# Editing a minibinder against an AraC-type domain

The target is an AraC-type arabinose-binding/dimerisation domain-containing protein from Planococcus.

Target sequence, possibly a single domain of that protein: MEKKETPYVLDGKAKKSAAVLQTANAKVINIQLRKGEAIPEHNADAEVVIVVRKGRVQFTSDGKTVEATAENILHLAPMENHRLLAAEDSDLLVFQINV

Starting binder sequence: DEEEDEAEIKEMFDALYDILLRLLLAVRNKEDMERIQSMIDEVEEFLEALSNGEPISEDERRDFRDKVIEIIEEILEKLRRN

Predicted complex (target, then binder):
Amino acid sequence: MEKKETPYVLDGKAKKSAAVLQTANAKVINIQLRKGEAIPEHNADAEVVIVVRKGRVQFTSDGKTVEATAENILHLAPMENHRLLAAEDSDLLVFQINV
Amino acid sequence: DEEEDEAEIKEMFDALYDILLRLLLAVRNKEDMERIQSMIDEVEEFLEALSNGEPISEDERRDFRDKVIEIIEEILEKLRRN
């Protein structure tokens, strides 16, 4: 049993990205973005599940945009291109799951 | 001239950051992830220093950029093989 610390640390930085956990079949990345920061279009060869712990993030895939907050979970299929924009200061957990 | 240099320097670190993050998301080998994470941490420190008005010498910037490019190329070659 392992506990990983993922504190919110944007206190003067625009963004923070950290790989916080990796197992045989899963990788977890913590991404923290100031309002207005973006991650350009990309994909992953894995099922992607995104949890927003704080804030509001707009995800765009195939011309469709959805907004995710702490009340949502977002799923992206393997190789599904997406980009994101922080509509507020935001804290994300990105789960990449290989099945 | 100084402000132009700072903007170009920031643009370079932003570009390196974006590439490194894409690699962090793509790699599966723990050793490669740790190498990439270390580079991301350094870029974040450089970007913070720039935002605070702290100078970064040209030698330091060049040496770091060259190191990052070398690691990026090495890891991309591994990914193309897999």

All structures and outcomes here are computed, with each effect judged by comparing predicted interfaces rather than by experiment.

## Step 1

What happens when the binder changes A to G at position 26 and S to I at position 51?

It ranks about level with the parent sequence, the best design so far, which is kept. Position 26, in helix 1, only grazes target K27 either way. In helix 2, I51 packs against target K13 and A14, where serine merely brushed G12. That gain may be offset elsewhere, as binder R22 loses its hydrogen bond to the target's E41 backbone and binder M33 leaves target K27.

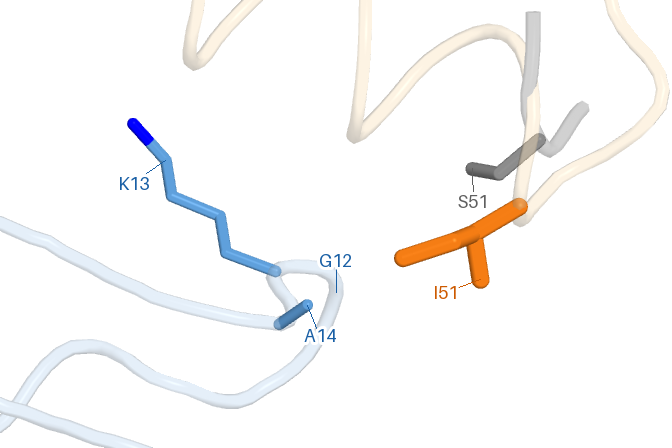
S to I at position 51 beside target G12, K13 and A14, with the old side chain gray, the new one orange and target residues blue. Here and below, any dashes link polar atoms that lie close in one sampled model; the text follows the consensus of the predictions, so the two can differ.

## Step 2

How does the binder fare with Y to F at position 17 and L to H at position 25?

It scores below the parent sequence and is set aside. In the parent's first helix, Y17 packs on target K15 and hydrogen-bonds to S17, while L25 rests against target I29 and H42. The variant has no reliable placement. Losing the tyrosine hydroxyl or putting a polar ring beside I29 could each be responsible.

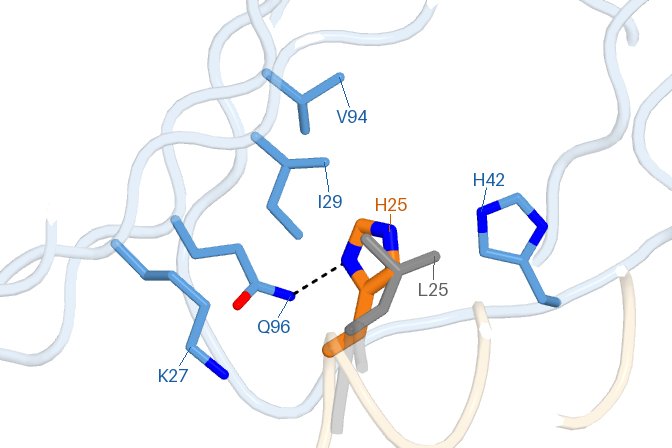
L to H at position 25, with target K27, I29, H42 and Q96.

## Step 3

What follows from Y to H at position 17 with D to E at position 18?

The prediction hardly moves, so the parent sequence stays. H17 still packs on target K15 but lacks tyrosine's hydrogen bonds to target S17, and E18 meets target P40 as aspartate did. Those bonds appear dispensable here, perhaps because binder L21 and I40 now pack against S17.

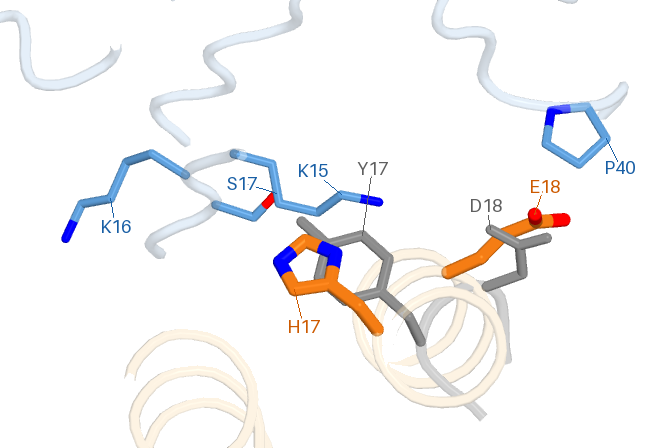
Y to H at position 17 and D to E at position 18, near target K15, K16, S17 and P40.

## Step 4

Where do A to I at position 26 and M to A at position 33 leave the design?

It comes out behind in the prediction and is dropped. In the parent sequence, M33 in helix 2 covers target A19, Q22 and K27, a span too wide for alanine. Isoleucine also adds bulk at position 26, near target K27. With the variant's docking uncertain, neither edit can be singled out.

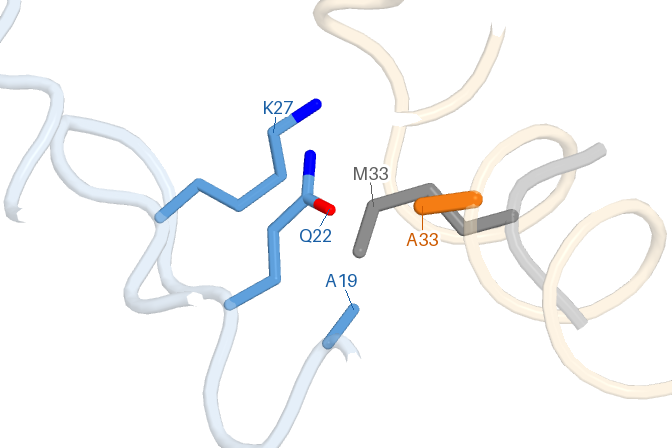
M to A at position 33, with target A19, Q22 and K27.

## Step 5

What is the effect of D to H at position 14, L to Y at position 24 and K to R at position 30?

The design ranks far lower, and the parent sequence stands. No dependable complex emerges, so the clues lie in the parent. Binder D14 forms a salt bridge with target K15 that a mostly neutral histidine would weaken. Binder L24 packs on target A19, where tyrosine may be too large. Binder K30 only skims target Q22.

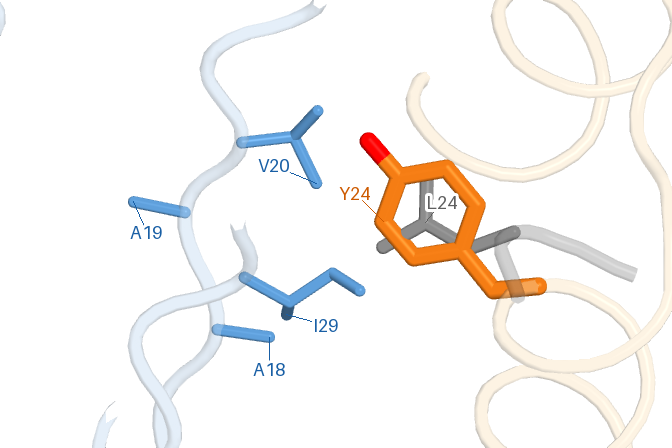
L to Y at position 24, with target A18, A19, V20 and I29.

## Step 6

How do D to E at position 14 and L to W at position 25 compare with the parent sequence?

The pair is predicted to bind worse and is discarded. Glutamate retains the charge that pairs with target K15, though with a longer reach. Tryptophan is the more drastic edit and may crowd the space leucine fills by target I29 and H42, but the modelled placement is too doubtful to confirm this.

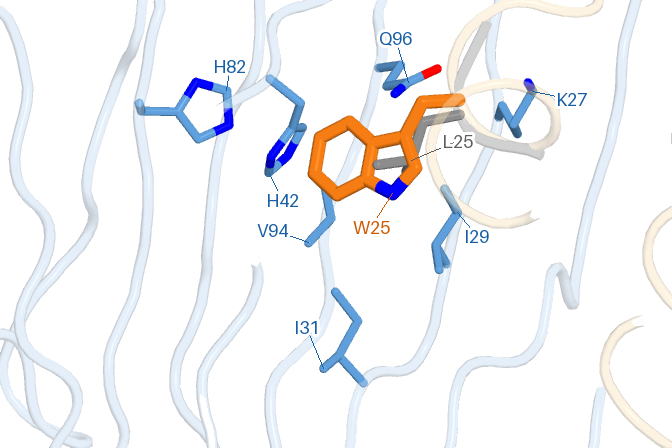
L to W at position 25, among target K27, I29, I31, H42 and Q96.

## Step 7

What comes of Y to L at position 17, R to H at position 28 and Q to M at position 37?

This variant ranks lower, and the parent sequence remains. Its position on the target is unresolved. Binder Q37, in helix 2, hydrogen-bonds to the backbone of target S17 and A19, which methionine's side chain cannot replicate. Leucine also removes the ring lying on target K15. Loop residue R28 bonds to target Q22 through its own backbone, which histidine could in principle preserve.

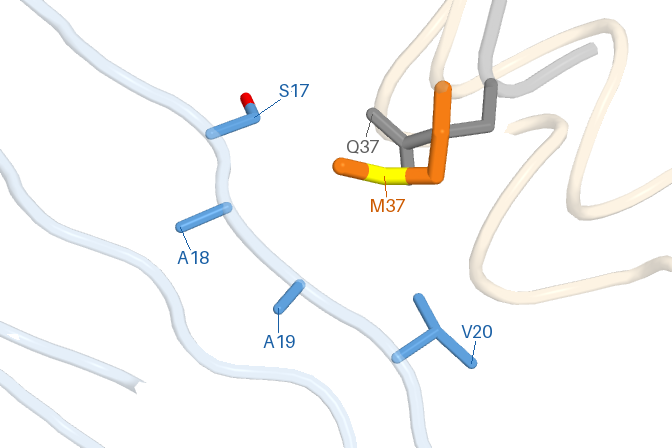
Q to M at position 37, along target S17, A18, A19 and V20.

## Step 8

What does L to D at position 24 do alone?

It scores below the parent sequence and is not kept. Leucine packs on target A19 while its backbone hydrogen-bonds to target K27. Aspartate yields no convincing arrangement, probably because it replaces nonpolar packing with a charge that is costly to bury.

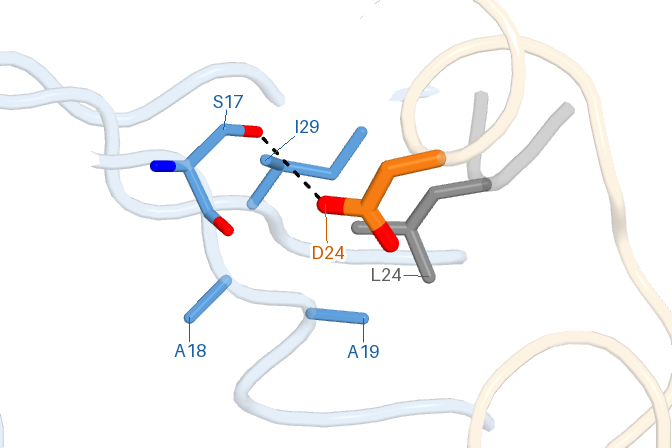
L to D at position 24, with target S17, A18, A19 and I29.

## Step 9

What does Y to W at position 17 do alone?

It ranks far higher and becomes the parent sequence. Tryptophan gives up tyrosine's hydrogen bonds to target S17 but packs across target K15, K16, S17 and I39. Binder L21 also gains target I31, while binder R22 loses its bond to the target's E41 backbone. The broad indole ring probably helps by spanning the lysines' hydrocarbon stems and the nonpolar I39.

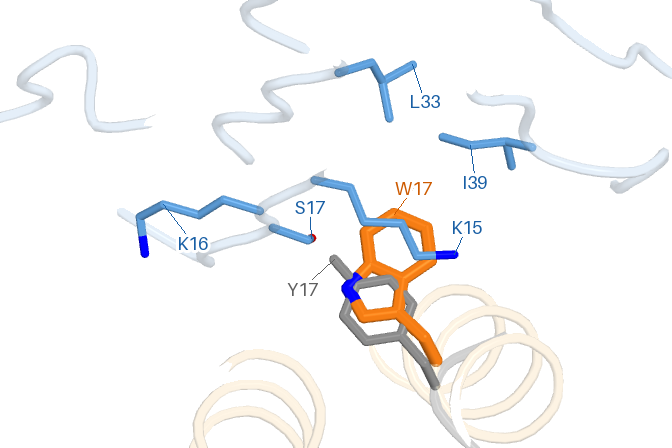
Y to W at position 17, with target K15, K16, S17, L33 and I39.

## Step 10

How does the design respond to D to F at position 18, L to M at position 25 and S to Q at position 51?

It comes out ahead in the prediction, and all three edits carry forward. Aspartate packed only on target P40, whereas F18 covers I39, P40 and H42, a surface suited to an aromatic ring. M25 retains packing on target I29 and Q96 and the backbone bond to K27, but loses the one to Q96. Q51 reaches the target's A14 backbone with a hydrogen bond. Elsewhere, binder K10 pairs with target E37, and binder E44 and L47 pack on target K15. The credit cannot be divided among the edits.

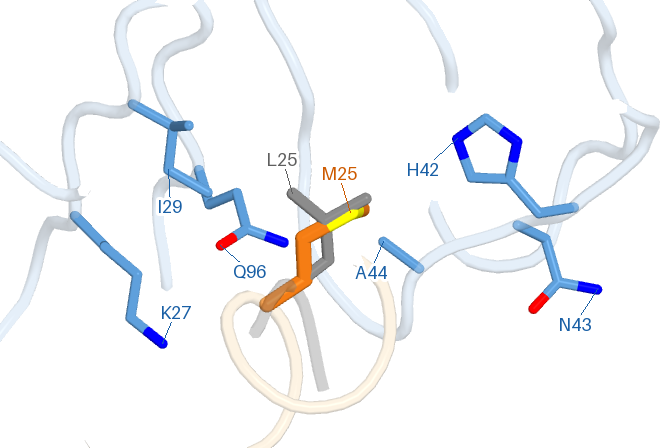
L to M at position 25, with target K27, I29, H42 and Q96.

## Step 11

What about N to D at position 29?

The two designs score about the same, and the parent sequence is retained. Asparagine, in the loop after helix 1, has only a glancing contact with target Q22, and aspartate has no lasting partner. The added charge seems too peripheral to matter.

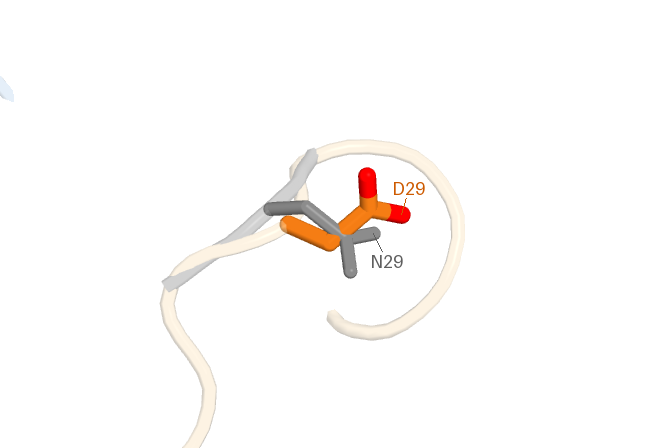
N to D at position 29, with no target residue near enough to draw.

## Step 12

What results from M to L at position 33?

The ranking is essentially unchanged, so methionine stays. It packs on target Q22 and K27, whereas leucine shifts to target A19, and binder E48 picks up target K13. One hydrophobic side chain appears to substitute for the other at this edge.

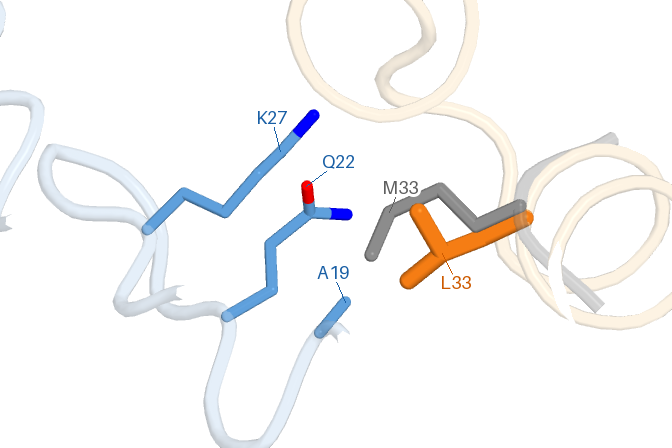
M to L at position 33, with target A19, Q22 and K27.

## Step 13

What happens with M to I at position 12 and L to K at position 24?

The variant scores far below the parent sequence and is dropped. It cannot be placed with confidence. Binder M12 has no consistent target contact, so suspicion falls on lysine, which brings a charge to the packing site at target A19, near the like-charged target K27. That would agree with step 8, although an effect of I12 on the fold is possible.

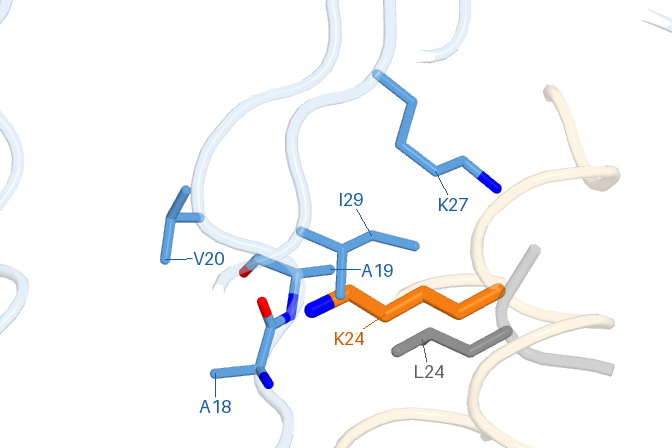
L to K at position 24, laid onto the parent's pose beside target A18, A19, V20, K27 and I29.

## Step 14

How do F to W at position 18, L to M at position 24 and E to M at position 44 work together?

They are predicted to bind worse than the parent sequence, which is kept. W18 meets the same target I39, P40 and H42, and M24 adds target I29 to its packing on A19. In helix 2, however, M44 holds only target K15, losing glutamate's packing on K16 and hydrogen bond to the S17 backbone. The salt bridge from binder K10 to target E37 also goes, as does binder L21's contact with target I31. These losses plausibly outweigh the added packing, but no edit is isolated.

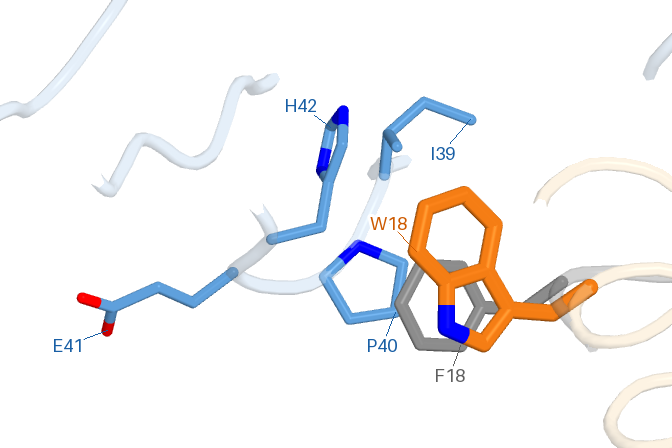
F to W at position 18, with target I39, P40, E41 and H42.

## Step 15

What is the result of L to Q at position 21, A to Y at position 26 and E to W at position 44?

The design falls far behind in the prediction and is set aside. No trustworthy binding geometry appears, and each edit is suspect. Glutamine puts a polar group where leucine packs on target I31, and tyrosine adds bulk near target K27. Tryptophan removes the carboxylate that accepts a hydrogen bond from the target's S17 backbone.

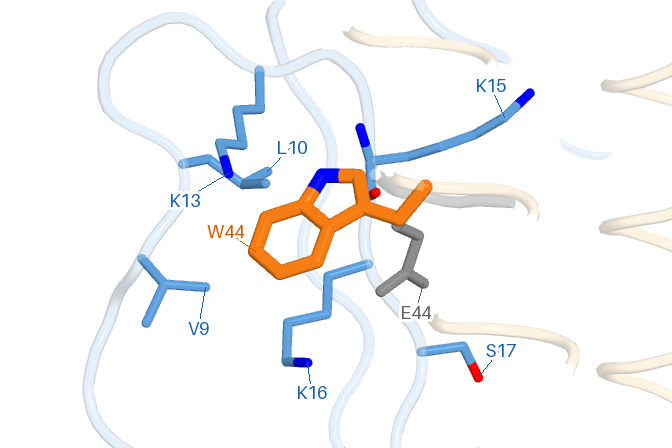
E to W at position 44, near target K13, K15, K16 and S17.

## Step 16

How does R to Q at position 22 affect the binder?

It ranks alongside the parent sequence, so arginine is retained. Arginine packs on target H42 from helix 1, and the shorter glutamine hardly reaches it. That contact seems to contribute little.

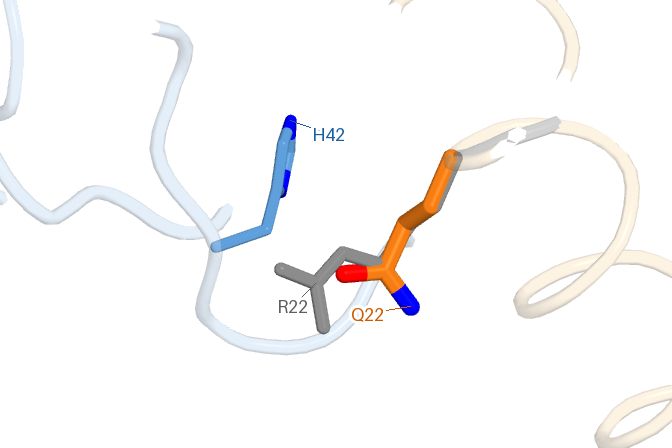
R to Q at position 22, beside target H42.

## Step 17

What follows from I to L at position 40 and K to N at position 78?

The pair scores above the parent sequence and replaces it. Direct contacts do not explain this: position 40, in helix 2, only brushes target S17 either way, and position 78, in helix 3, has no steady target partner. Farther off, binder E48 packs on target K13, and binder Q51 trades its bond to the target's A14 backbone for packing and a hydrogen bond with R34. A small adjustment of the helices could be the cause.

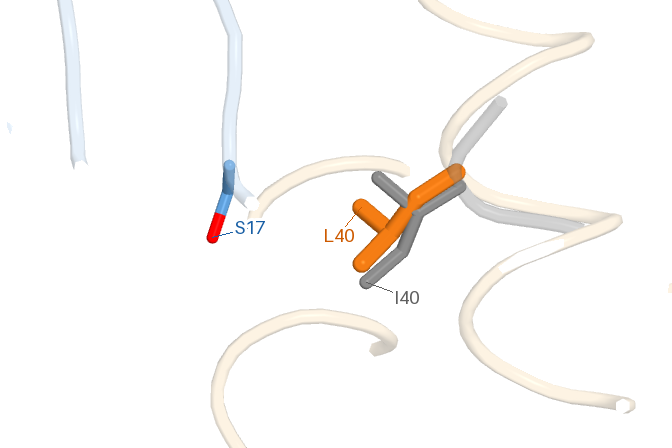
I to L at position 40, beside target S17.

## Step 18

What does R to A at position 65 do?

The design ranks lower, and the parent sequence keeps its arginine. Neither residue makes a stable target contact from helix 3. Yet binder E48 leaves target K13, and binder Q51 loses its hydrogen bonds to target R34 and the G12 backbone. R65 may support the end of helix 2 indirectly, though the contacts do not show how.

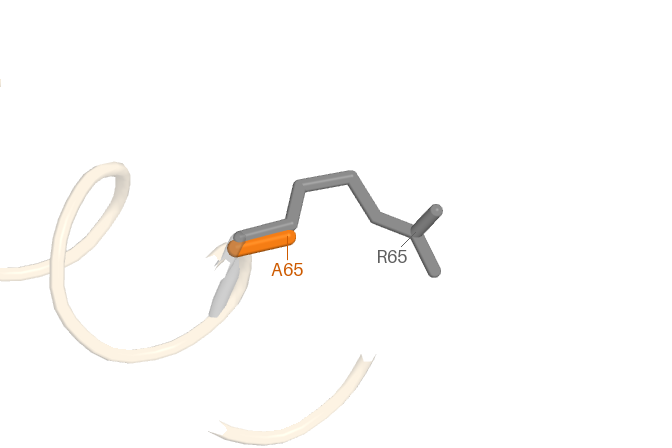
R to A at position 65, with no target residue near enough to draw.

## Step 19

How does M to L at position 33 fare in the current parent sequence?

It finishes about even and is not adopted. Leucine only skims target A19, Q22 and K27, loosening methionine's packing on the latter two, while binder L21 gains target I39. As in step 12, the position seems to tolerate either side chain.

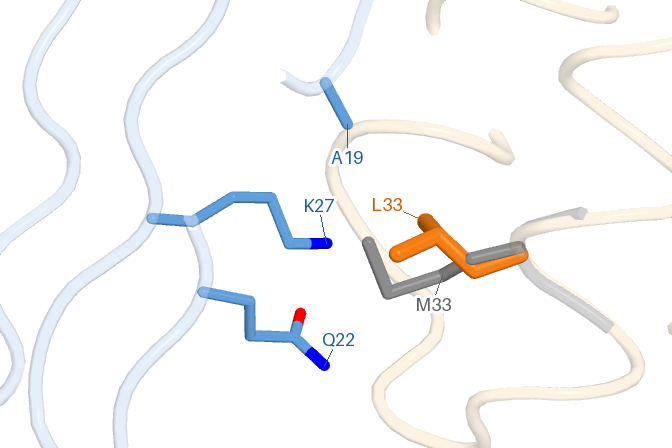
M to L at position 33 in the current parent, with target A19, Q22 and K27.

## The final design and what the target favors

The best design comes from step 17. It carries W17, F18, M25, L40, Q51 and N78, ranks far higher than the start and has a confidently predicted interface.

Final binder sequence: DEEEDEAEIKEMFDALWFILLRLLMAVRNKEDMERIQSMLDEVEEFLEALQNGEPISEDERRDFRDKVIEIIEEILENLRRN

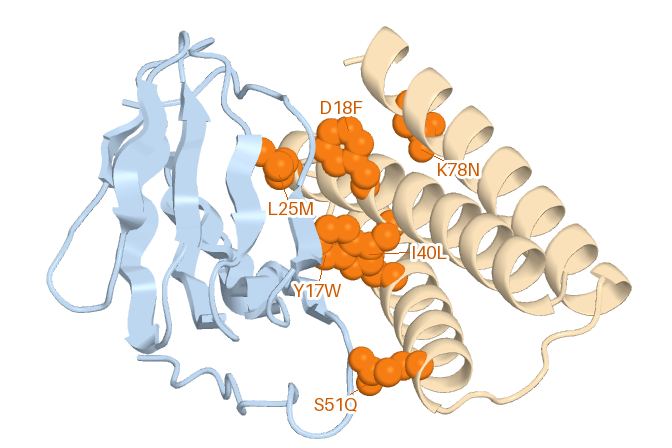
The final complex, with the target pale blue, the binder pale orange and side chains that differ from the start as orange spheres.

The predictions favor an aromatic and hydrophobic face on helix 1. The clearest evidence is for tryptophan at position 17, against target K15, S17 and I39. Beside it, the best design places F18 on target I39, P40 and H42, L21 on target I31, L24 on target A18 and A19, and M25 on target I29, H42 and Q96. The backbone of binder residues 24, 25 and 27 hydrogen-bonds to target K27.

Around that face, they favor keeping polar partners. Binder Q37 and E44 bond to the target backbone around S17, and binder Q51 to target G12 and R34. Binder K10, D14 and E48 form salt bridges with target E37, K15 and K13, respectively. Position 33 accepts methionine or leucine, and R65 is worth retaining despite lying off the interface.

Above all, the predictions argue against a charge at position 24. Designs with rings at 24 or 25, bulk at 26, glutamine at 21, alanine at 33, or hydrophobic replacements at 37 or 44 also rank lower, though those edits appear only in combination with others.